Researcher: The target is the ferric uptake regulation protein: MSRQTTPIVQQLRDRGLRVTASRHAVLAWLVEHPHATVEQVHAGVSQQIGSISKQAVYDVLAACIDADLVQQIKPSGHPARFERRTGDNHHHLVCRSCGCIEDVDCVLGEKPCLTPGQDHGFEVDEAEVMFWGLCKSCRTHSPETPDEGV

The starting binder is: SPIDDLLFLLLIAIEQDADLDHIRAALNMIGFNLNSRSDVRKVADFVRENKGKFSPEIREVAREFAEQLRKSDSENKRELYKFLKEILDSQ

The two are predicted to dock like this:
Amino acid sequence: MSRQTTPIVQQLRDRGLRVTASRHAVLAWLVEHPHATVEQVHAGVSQQIGSISKQAVYDVLAACIDADLVQQIKPSGHPARFERRTGDNHHHLVCRSCGCIEDVDCVLGEKPCLTPGQDHGFEVDEAEVMFWGLCKSCRTHSPETPDEGV
Amino acid sequence: SPIDDLLFLLLIAIEQDADLDHIRAALNMIGFNLNSRSDVRKVADFVRENKGKFSPEIREVAREFAEQLRKSDSENKRELYKFLKEILDSQ
């Protein structure tokens, strides 16, 4: 049975986390809204459970990251993003213009999917790859030069 | 269905003597996810089977939730209100 089909209550218990409405709501919301900022998580969860502080959302996310239920993505110059995909050695495409993020699966299927040429005595267990560019929307909406065929 | 998982959350909150805000949050999520007549029956059956575990304070929270359902434009929420009113008024 995959983690995605396991009830959230059970996922929390399996990780030794106390089951709370706030933890459940954050995890459930992120299933439907990958690559969310804290602000987006806070707004969405508040809509469902009523009042919750932004600090409480941060605390829930931190606990869930430590428990390997949530992954944080921190693209340089953009807000941190959060998602439920963990432990599958996937990577990300980030649009320089709008900041949108897409998942990229690792072709090798093994973790780490890249190894450094020199490990300095580290036991290397993960490679995180971030690809930067322009998303399809931003590529097609680039400013055009004026028509010079006059 | 998200209702089964949410009812399990609610049961744990009631049995762990969670504070009333956690009970309210669980009920609000149930209301938000009430998408079918089957969901209505599941919630009504849960309350009927577990009302013996409700403290007076939890029973008051359940009545508040029922009143919110009564005011809704959703047919499913109004139907649940009718079941909850019957269940909670019978003691």

Modeller: Every structure and every effect on binding here comes from computation, not experiment.

Researcher: Binder F32, in helix 2, rests against target Q48. How would a design differing only by F32H compare in affinity?

Modeller: Its predicted affinity is lower, and it has no reliable placement on the target. Histidine is smaller and more polar, so it may cover the glutamine less well.

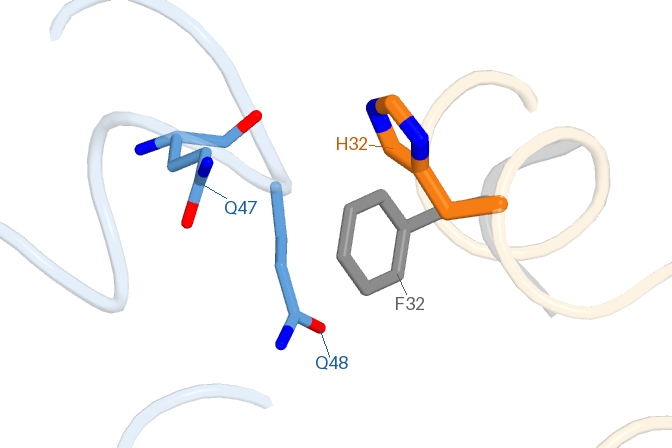
F32H near target Q47 and Q48, overlaid on the earlier pose, with the old side chain gray, the new one orange and target residues blue. In every panel, a dashed line is a polar contact in that particular model; some don't hold up in repeat predictions, and the text doesn't count them.

Researcher: Is D5A/I12L worth pursuing? In binder helix 1, D5 touches target P7 and H24 and hydrogen-bonds to H24 and the I8 backbone. I12 grazes target V9, R13 and V19.

Modeller: No, it is predicted to bind worse, with no settled pose. Alanine cannot make those side-chain hydrogen bonds, but the leucine could also be responsible.

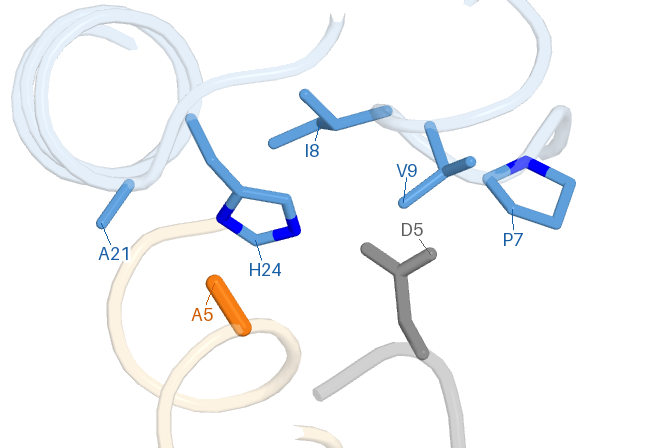
D5A overlaid on the earlier pose, with target P7, I8, V9, A21 and H24.

Researcher: I only have budget for improvements. Does A25G/F32Y qualify? Binder A25, in helix 2, contacts target I49, and F32 contacts target Q48.

Modeller: It doesn't. Predicted binding goes down and the placement is uncertain. With a methyl removed and a hydroxyl added together, I can't blame either alone.

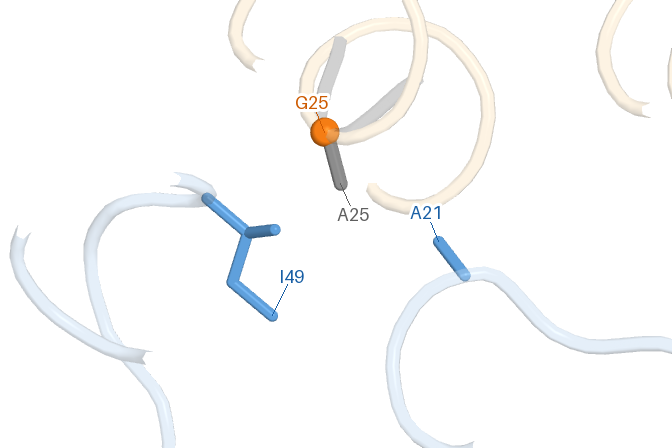
A25G overlaid on the earlier pose, with target A21 and I49.

Researcher: Binder L6, in helix 1, only brushes target H24. Is L6Y likely to hurt the interaction?

Modeller: Yes, it is expected to, and no dependable pose emerges. A bulky ring may not fit at this edge of the interface.

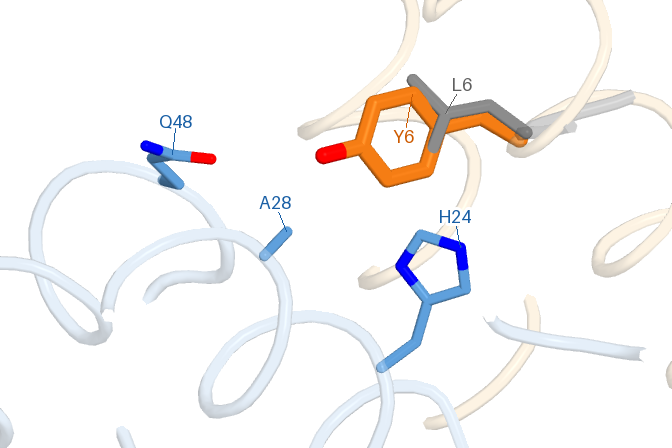
L6Y overlaid on the earlier pose, with target H24, A28 and Q48.

Researcher: Should I prioritize F32N, replacing the binder's ring against target Q48 with an amide?

Modeller: No, predicted binding falls, again without a clear pose. Together with histidine, this suggests that a smaller, polar side chain cannot replace the broad phenyl surface.

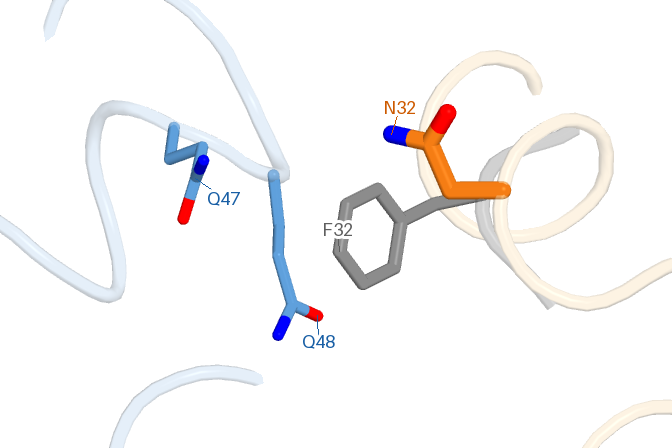
F32N overlaid on the earlier pose, with target Q47 and Q48.

Researcher: Binder L9, in helix 1, sits against target A21 and H24. Is the design improved by L9F?

Modeller: It appears not. Modelled binding worsens and the pose is unresolved. Both residues are hydrophobic, so the ring's size or shape is the likely problem. The starting design remains the running best.

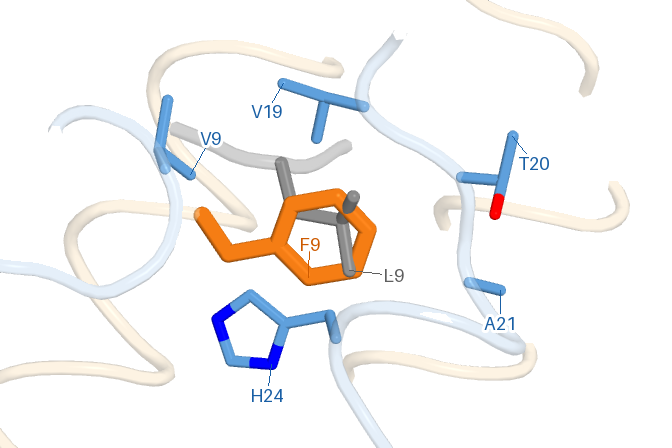
L9F with target V9, V19, T20, A21 and H24.

Researcher: Binder A13 and Q16, in helix 1, have no lasting target contact. How would A13L/Q16D compare with the running best?

Modeller: Its predicted affinity is much higher, and it becomes the running best. L13 just reaches target V19, while D16 has no stable partner. Binder F8 gains contact with target P7, L9 with target V9, and I12 with target R13, though D5 loses its packing against target H24. Helix 1 may seat better overall, but I can't divide the credit between the mutations.

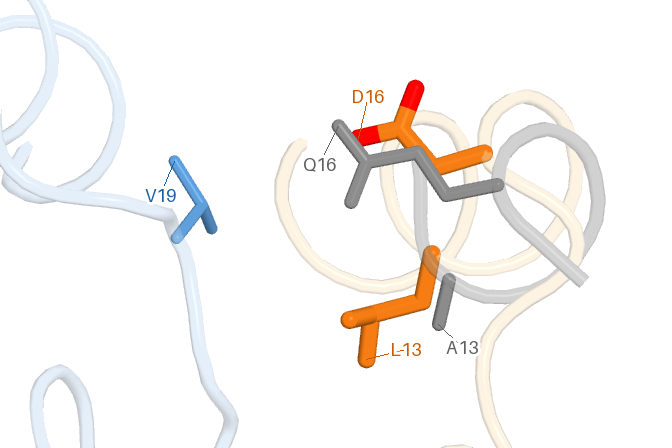
A13L/Q16D with target V19.

Researcher: Binder F32 now lies against target Q47 and Q48. Is F32Y alone worth pursuing?

Modeller: Not for binding, which is predicted to stay about the same. Tyrosine touches the same glutamines, so the six-membered ring probably does the work and the hydroxyl adds little. F32 stays.

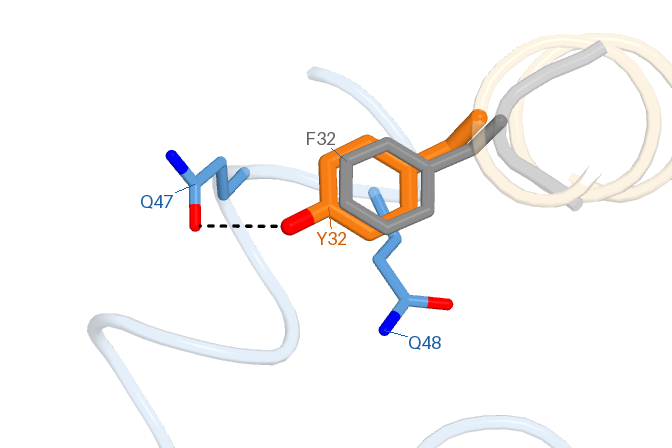
F32Y with target Q47 and Q48.

Researcher: Does A25G alone qualify for my budget? It removes the binder methyl that contacts target I49.

Modeller: It qualifies. Predicted binding goes up, making this the running best. G25 only skims target A21 and I49, but binder L13 now nestles against target V19, and binder H22 hydrogen-bonds to the target A21 backbone. Binder D5 loses contact with target P7. Glycine usually destabilizes a helix, but here it may allow a closer approach. The earlier loss with A25G/F32Y could reflect that pairing or the absence of A13L/Q16D.

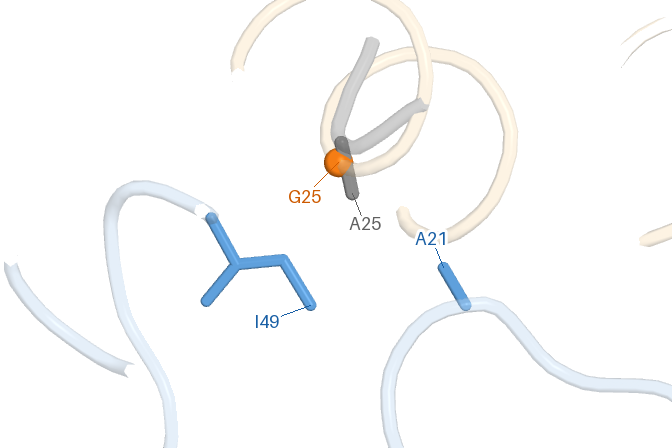
A25G with target A21 and I49.

Researcher: Besides that hydrogen bond, binder H22 in helix 2 touches target T20 and A21. Is H22I likely to hurt?

Modeller: Yes, predicted binding drops sharply, and no trustworthy pose remains. Isoleucine's side chain cannot hydrogen-bond, and its branched bulk may crowd the target backbone.

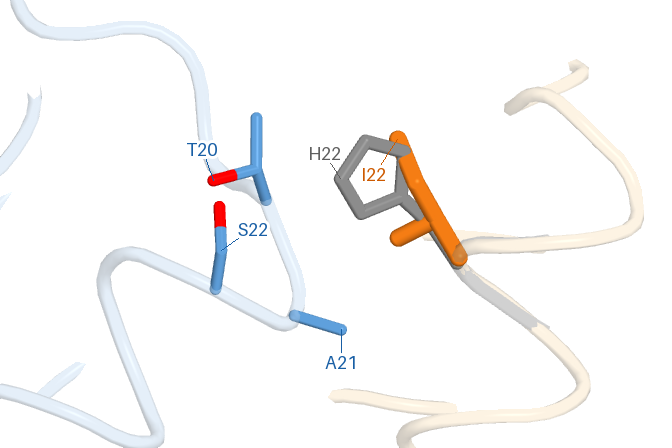
H22I overlaid on the earlier pose, with target T20, A21 and S22.

Researcher: Should I prioritize H22S, changing that same binder histidine beside target T20 and A21?

Modeller: Yes, predicted binding rises, and this becomes the running best. Serine gives up the packing but keeps the hydrogen bond to the target A21 backbone. Binder I12 gains contact with target V9, and binder D16 forms a salt bridge with target R13. A small polar group seems to preserve the bond while letting helix 1 settle.

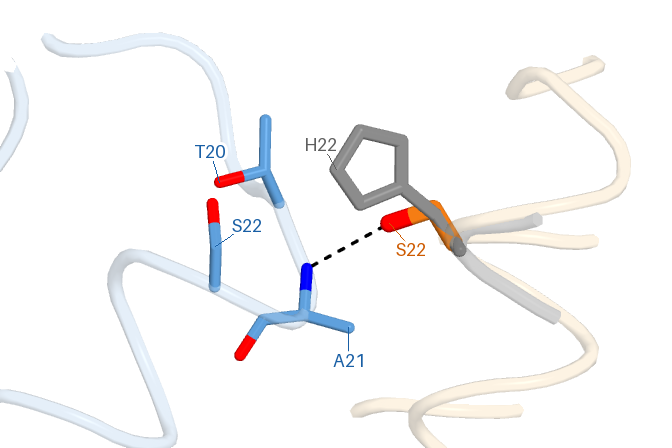
H22S with target T20, A21 and S22.

Researcher: Binder D5 now hardly reaches target H24, and L13 rests on target V19. Is the design improved by D5E/L13S?

Modeller: It appears not, as modelled binding worsens. The longer E5 touches target P7 and H24 and hydrogen-bonds to H24 and the I8 backbone. However, S13 loses target V19, and binder F8 loses target P7. The lost hydrophobic contact may outweigh the new bonds, though neither mutation is isolated.

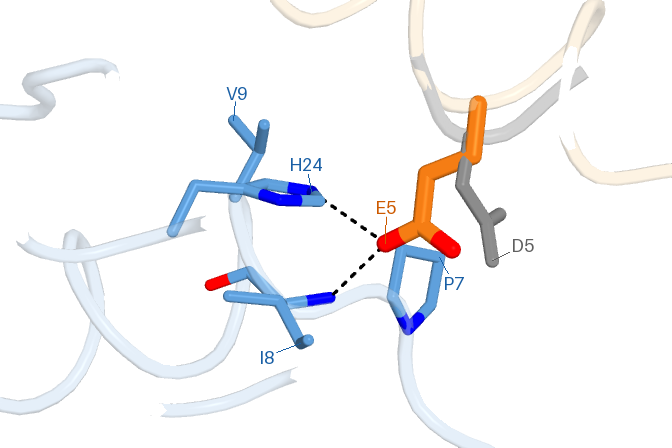
D5E with target P7, I8, V9 and H24.

Researcher: Binder S22 hydrogen-bonds to the target A21 backbone, and F32 covers target Q47 and Q48. How would S22M/F32T compare with the running best?

Modeller: Its predicted affinity is much lower. M22 touches target T20 but loses the hydrogen bond, and T32 reaches only target Q48. Binder L13 leaves target V19, and the D16 salt bridge to target R13 disappears. This fits a need for polarity at 22 and a large ring at 32, but either mutation could dominate.

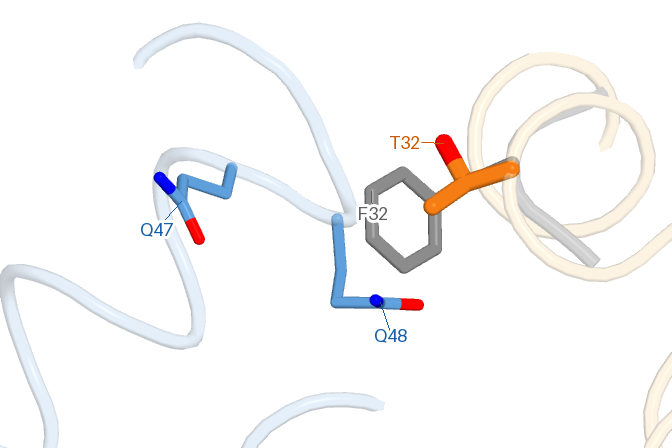
F32T with target Q47 and Q48.

Researcher: Binder K82, in helix 5, makes no persistent target contact. Is K82R worth pursuing?

Modeller: Not for binding, which is predicted to be about unchanged. Arginine keeps the positive charge and doesn't engage the target either. K82 stays.

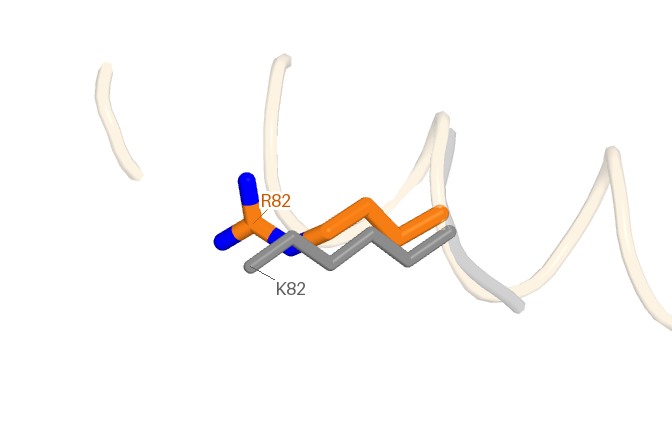
K82R, with no target residue near enough to draw.

Researcher: Binder N33, in helix 2, hydrogen-bonds to target Q48. Does N33H qualify for my budget?

Modeller: It doesn't, because predicted binding is essentially flat. Histidine makes a hydrogen bond to the same glutamine, so either polar side chain seems adequate. N33 stays.

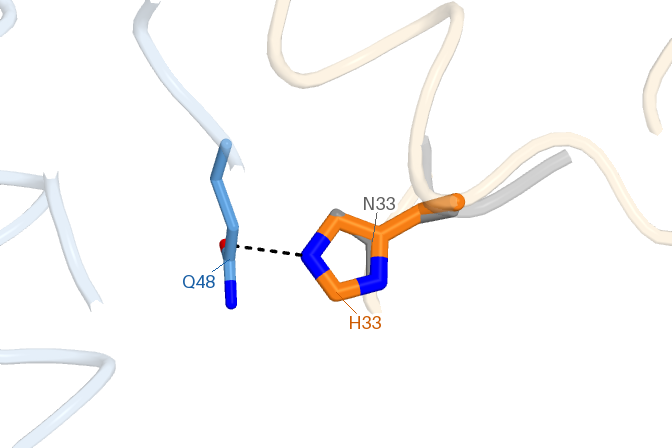
N33H with target Q48.

Researcher: Which design is best overall?

Modeller: The one carrying A13L/Q16D/H22S/A25G. It is predicted to bind far better than the start, with a confidently modelled interface. Its sequence is: SPIDDLLFLLLILIEDDADLDSIRGALNMIGFNLNSRSDVRKVADFVRENKGKFSPEIREVAREFAEQLRKSDSENKRELYKFLKEILDSQ

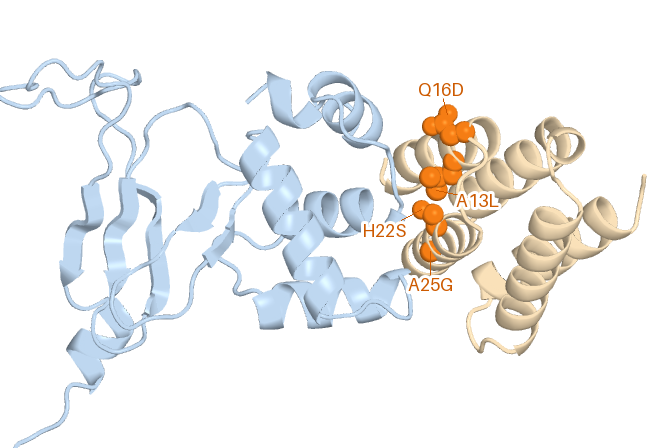
The final complex, with the target pale blue, the binder pale orange and side chains that differ from the start as orange spheres.

Researcher: What does this target want from a binder?

Modeller: On binder helix 1, the predictions favor hydrophobic side chains with an acidic one alongside. F8 covers target P7 and V9, L9 meets target V9 and H24, I12 spans target V9, R13 and V19, and L13 adds to the contact with target V19. D16 pairs with target R13, although its benefit is never separated from that of L13.

On binder helix 2, they favor a small hydrogen-bonding residue at 22 for the target A21 backbone, glycine at 25, phenylalanine or tyrosine at 32 against target Q47 and Q48, and asparagine or histidine at 33 for target Q48. Binder N28 contacts target I49 and bonds to its backbone. Binder M29 lies against target A21, A25, Q48 and I49, with a backbone hydrogen bond to Q48. Like F8, those two are never varied, so their importance is inferred from contacts alone.

The predictions argue against tyrosine at binder position 6, phenylalanine at 9, nonpolar side chains at 22 and smaller polar ones at 32. Less certainly, they also disfavor serine at 13 in place of the leucine that reaches target V19.